The target is a DUF2203 family protein from Chloroflexota.

Target sequence: MPKFFTLAEANEALKVIRPIMDEVMLIRERILDNQPEIWAVVEKSAGNGGNPVLSKMVVEFEKFDALLHQILDTGVQIKNINIGLLDFSAMKAGREVYLCWQHGEGDIAFWHEVDAGYAGRQPIALF

Starting binder: MSKKEKLRELLTKVILLGSIMIGFNIGYIGPFASEEEIEENEDEKMNEIIEEFHETLKELKEVEKELQ

All structures and binding outcomes here are computed predictions, not measurements.

The first mutant, L7R in the binder's first helix, gives a predicted gain in binding. The leucine only brushes target G47, and the arginine only brushes target N48 and G49, while binder I15 loses its contact with target F61. A long polar side chain plausibly suits the exposed backbone of this target loop better than leucine does, but such faint contacts don't establish the reason. This mutant becomes the working design.

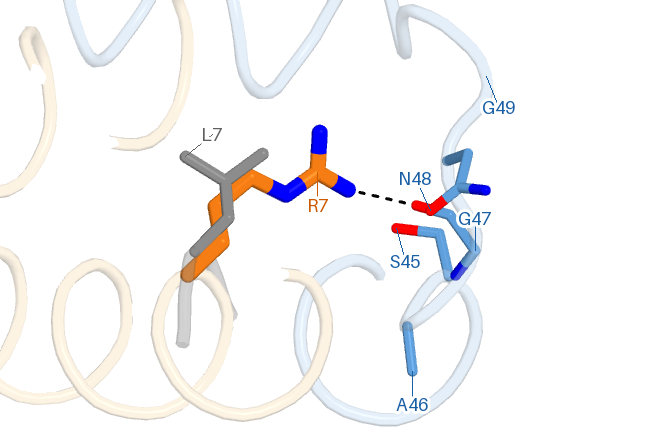
L7R beside target residues S45 to G49, with the old side chain in gray, the new one in orange and the target's residues in blue. Throughout, dashed lines are the polar contacts of just the one model drawn; some don't hold up in repeat predictions, and the text doesn't count them.

T12V, also in the first helix, leaves predicted binding about where it was. Valine has threonine's shape with a methyl in place of the hydroxyl, and it turns a glancing contact with target V42 into proper packing. The more hydrophobic contact brings no clear benefit, so T12 stays.

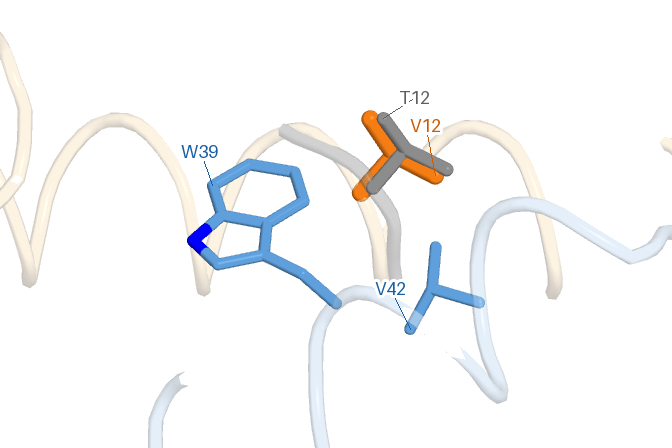
T12V with target W39 and V42.

With I29L, in the loop between the binder's helices, the prediction hardly moves. Neither side chain holds a contact with the target. Elsewhere, binder R8 settles against target S45 and binder I15 comes away from target W39, to no net effect. The edit is dropped.

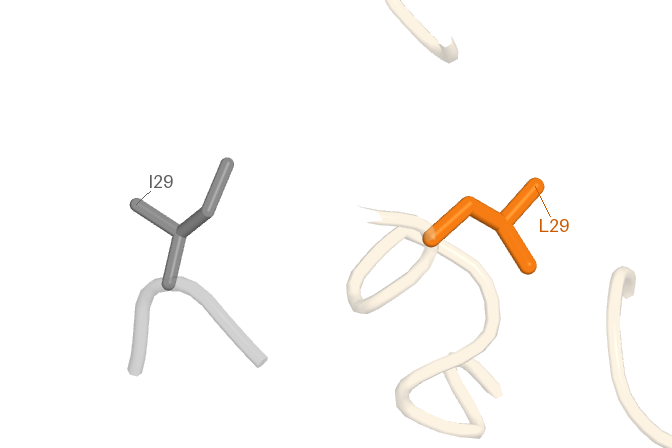
I29L, with the old binder laid onto the new pose and no target residue close enough to draw.

S19P and G23A together bring a predicted loss. Binder S19, late in the first helix, hydrogen bonds to target Q35, whereas proline just rests against Q35 and I31. Binder G23, in the loop, makes a backbone hydrogen bond to target N82 that disappears with alanine, and neighboring I22 loses its backbone bond to target R28. Proline may distort the helix, or the turn may need glycine's flexibility. The two effects can't be separated, and neither edit is kept.

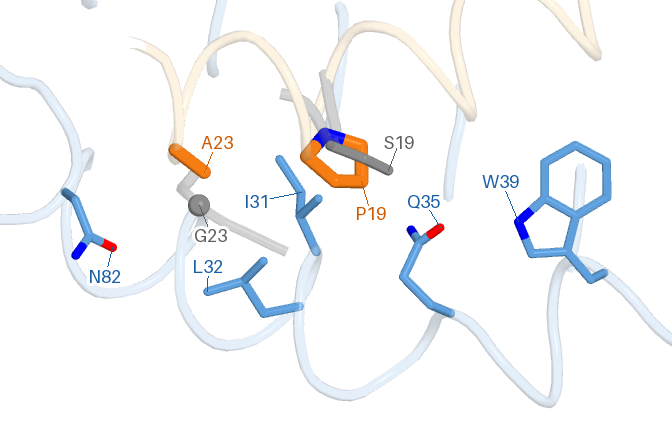
S19P and G23A with target I31, L32, Q35, W39 and N82.

Pairing L11F in the first helix with L57V in the second yields no real change in predicted binding. The phenylalanine keeps the leucine's contact with target L54 and adds S55 and V58, while the valine lies against target E62 and D65 as its predecessor did. The pose shifts, however: binder I15 leaves target I38 and W39, and binder E64 approaches the like-charged target E62. New and lost contacts may simply cancel, and both leucines stay.

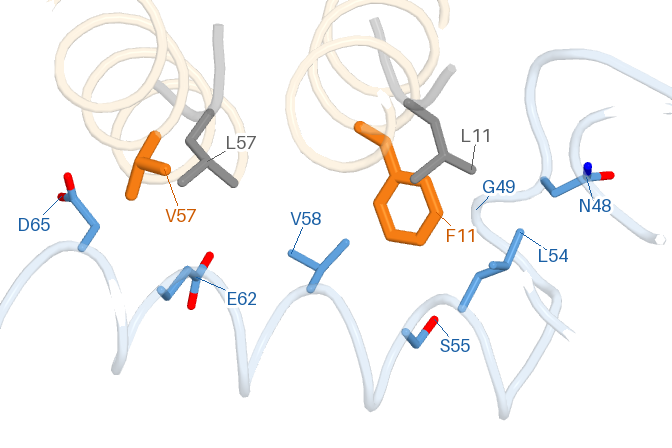
L11F and L57V with target N48, G49, L54, S55, V58, E62 and D65.

S19F comes out level with the working design in predicted binding. It exchanges the serine's hydrogen bond to target Q35 for a ring lying across target I31, Q35, I38 and W39. That looks like a good match for a largely hydrophobic patch, but the broader contact earns nothing overall and is not adopted. It also suggests that the serine's hydrogen bond is replaceable.

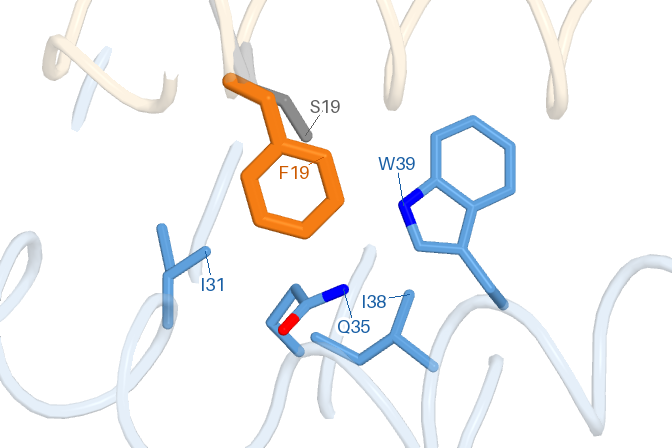
S19F with target I31, Q35, I38 and W39.

N47D, in the second helix, makes no appreciable difference to the prediction. The asparagine grazes target L72 and I78, and the aspartate has no lasting target contact. A carboxylate has little to offer those hydrophobic side chains, but there was probably little to lose either. The working design keeps N47.

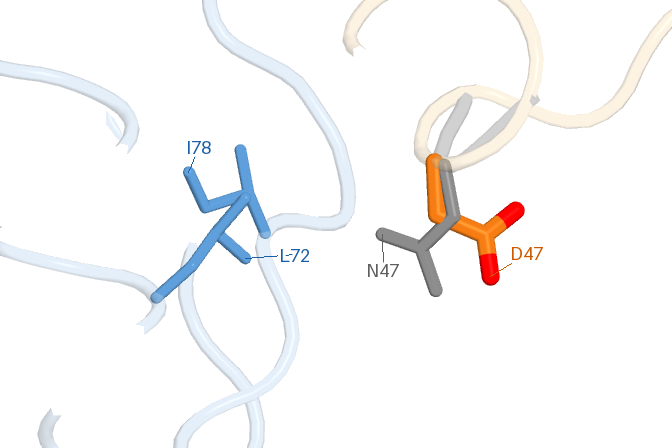
N47D with target L72 and I78.

E64I, near the end of the second helix, produces a predicted gain. The glutamate has no stable target contact, and the isoleucine makes only a light one with target V58. More happens on the first helix, where binder K4 now lies against target A46 and G47, and binder R7 hydrogen bonds to the backbone of target S45. Replacing an acid near target V58 and E62 with a hydrophobic group may help the binder seat itself, though that link is an inference. E64I joins L7R in the working design.

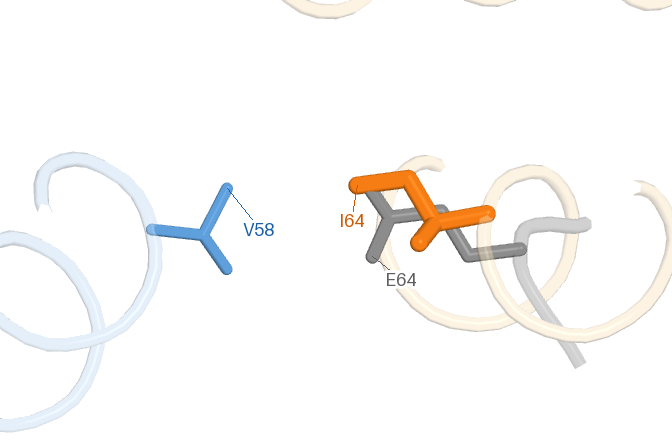
E64I with target V58.

For K4G, at the start of the first helix, predicted binding holds steady. The lysine runs along target A46, G47 and N48 and hydrogen bonds to N48, while glycine merely skims that loop. Meanwhile binder E5 forms a backbone-to-backbone hydrogen bond with target A46, and binder R7 bonds to the backbone of target G49. These may make up for the missing side chain, but there is no advantage, so K4 remains.

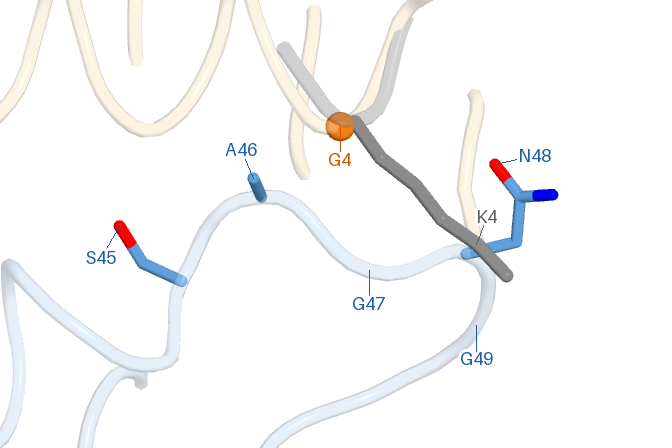
K4G with target residues S45 to G49.

A predicted loss follows when R7K is combined with F24M in the binder's loop. The arginine hydrogen bonds to the backbone of target S45 and G47 and leans on L54, but lysine keeps only a faint contact with G49. Binder K4 also slips off target A46 and G47. At position 24, methionine retains the phenylalanine's contact with target L32 and adds Q35 and W39.

The likelier cause is R7K, since arginine's guanidinium group can bridge backbone carbonyls more readily than lysine's single amine. The edit isn't tested alone, though, and both are discarded.

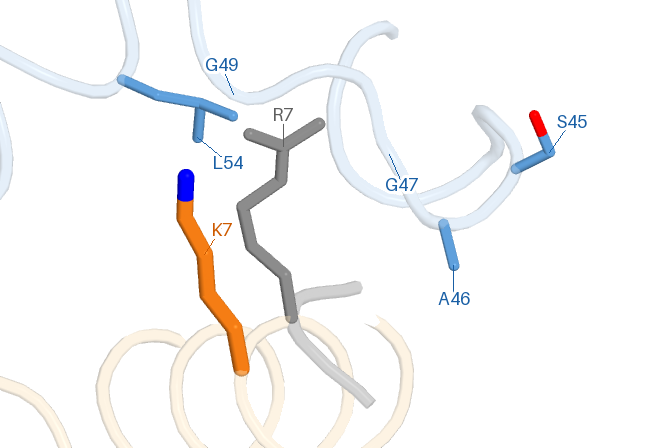
R7K with target S45, A46, G47, G49 and L54.

I50V, in the second helix, registers a predicted loss. The isoleucine reaches target L72, whereas valine, one carbon shorter, contacts target L68 instead. This hydrophobic patch seems to need the extra reach, so even a conservative trim has a cost. I50 is retained.

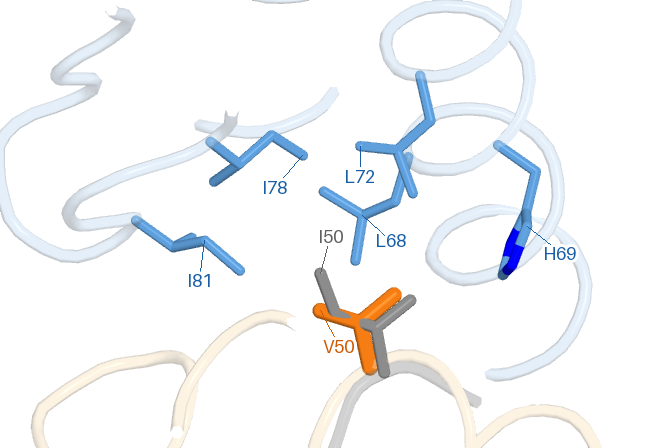
I50V with target L68, H69, L72, I78 and I81.

The mutant carrying L11I and L57F shows a large predicted loss. Binder L11 nestles among target V42, L54 and M57, but isoleucine is left just grazing V58. At binder position 57, the contacts move from target F61, E62 and D65 to V58, F61 and E62. The pose shifts, and binder K4 and R7 lose contacts with the target around S45 to G47.

Isoleucine branches closer to the backbone and may fit leucine's site poorly, or the bulky ring at 57 may lever the helices out of place. The earlier L11F and L57V pair was tolerated, so the trouble probably lies in these particular shapes. Neither edit can be blamed alone, and neither is carried forward.

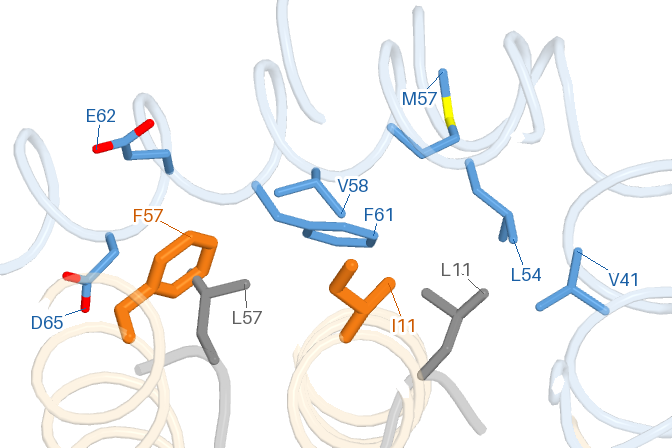
L11I and L57F with target V41, L54, M57, V58, F61, E62 and D65.

Combining I15V in the first helix with F24S in the loop delivers a predicted gain. Valine preserves the isoleucine's contacts with target I38, W39 and F61 and adds V42. Serine gives up the phenylalanine's packing against target L32, keeping only light contact with L32 and Q35. The smaller residue at 15 may let the helix sit more snugly, or shedding the ring at 24 may free the loop. The credit belongs to the pair, and both enter the working design.

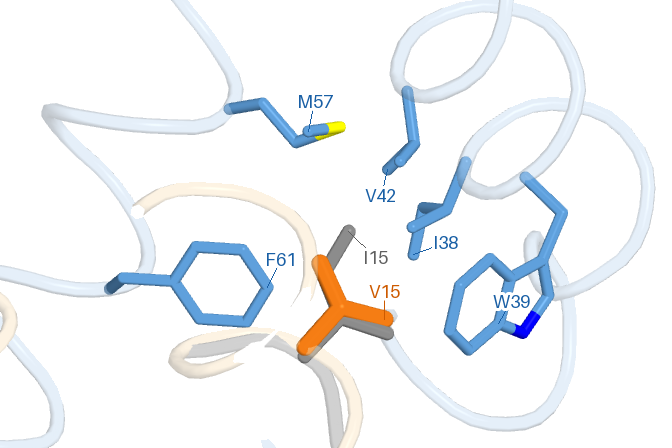
I15V with target I38, W39, V42, M57 and F61.

D43Q, in the second helix, is neutral in the prediction. The aspartate forms a salt bridge with K79 on a target strand, and glutamine stays against that lysine without the charge pairing. Exposed salt bridges often contribute little because water competes for both partners, which could be the case here. D43 stays.

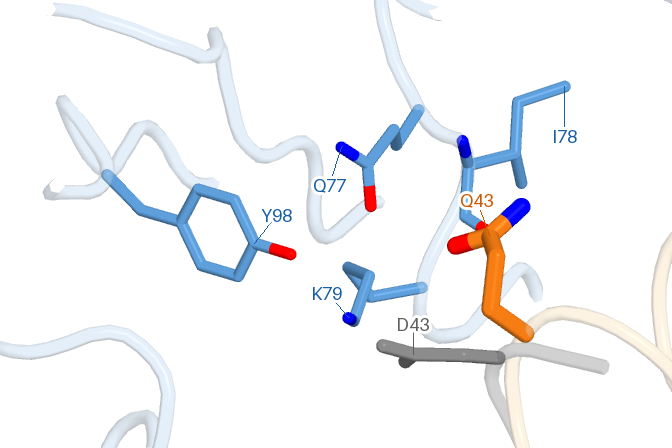
D43Q with target Q77, I78, K79 and Y98.

Predicted binding is essentially unchanged by S19M. In the current working design the serine only brushes target Q35, while methionine lies along target I31, Q35 and I38. Binder S24 picks up a hydrogen bond to Q35, but binder T12 loses contact with target W39. As with phenylalanine, filling this space brings no net return, and the serine is kept.

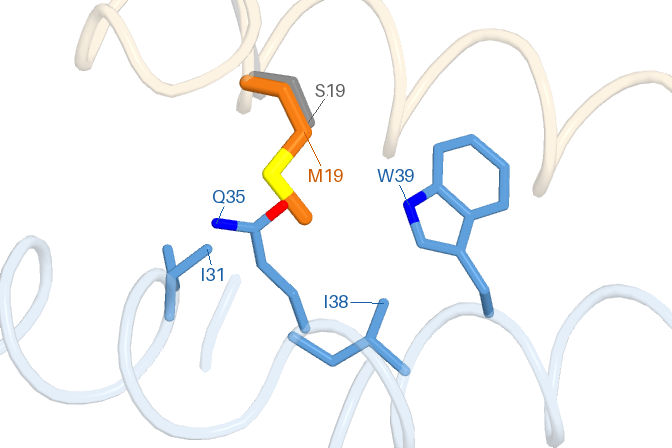
S19M with target I31, Q35, I38 and W39.

R8H, in the first helix, amounts to a predicted tie. Arginine rests on target S45 and A46. Histidine does too, and it also contacts V42 and hydrogen bonds to S45 and the V42 backbone. Across the interface, binder E51 loses its hydrogen bond to target H69, which may offset these additions. The edit is set aside.

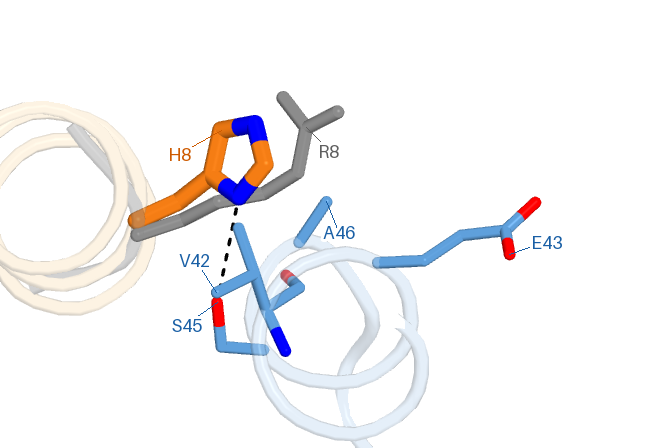
R8H with target V42, E43, S45 and A46.

F32Y, in the binder's loop, has no noticeable predicted effect. Neither ring makes sustained contact with the target, so the added hydroxyl has no apparent partner there. The working design is unchanged.

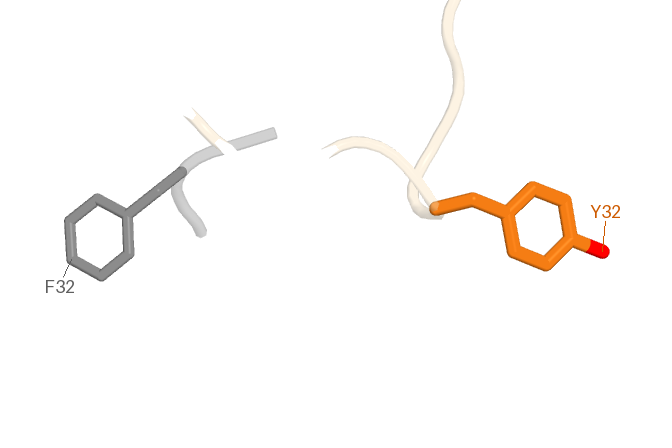
F32Y, with the old binder laid onto the new pose and no target residue near enough to show.

The best design overall carries L7R, I15V, F24S and E64I. It shows a large predicted gain over the starting binder, and its interface is modelled with confidence.

Final binder: MSKKEKRRELLTKVVLLGSIMIGSNIGYIGPFASEEEIEENEDEKMNEIIEEFHETLKELKEVIKELQ

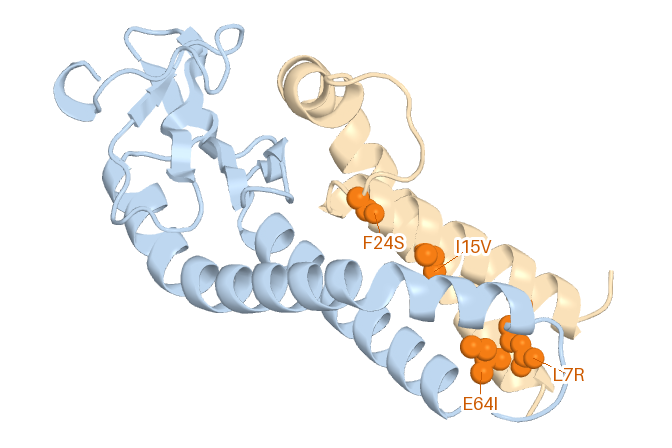
The whole final complex, with the target in pale blue, the binder in pale orange and the side chains that differ from the start as orange spheres.

On this target, the predictions favor two helices presenting well-fitted hydrophobic side chains. From the binder's first helix, L11 meets target V42, L54 and M57, V15 meets I38, W39, V42 and F61, and M21 and I22 cover target F64. From the second, F53 and L57 flank target F61, M46 meets I81, and I50 reaches L72 and I78. Leucines at 11 and 57 and isoleucine at 50 are the best-supported choices, along with valine at 15 paired with serine at 24. V14, L16, M21, I22, M46 and F53 are never varied, so their roles rest on modelled contacts alone.

Around that core, the predictions favor arginine at binder position 7, bonding to the backbone of target S45 and G47, and isoleucine over glutamate at 64, near target V58. Binder H54 and K61 pair with target D65 and E62, though they too are untested. The substitutions tried singly at binder positions 4, 8, 12, 19, 29, 32, 43 and 47 make little difference, even when they add contacts.

The changes to avoid, on these predictions, are shortening I50 and the pairs S19P with G23A, R7K with F24M and, above all, L11I with L57F.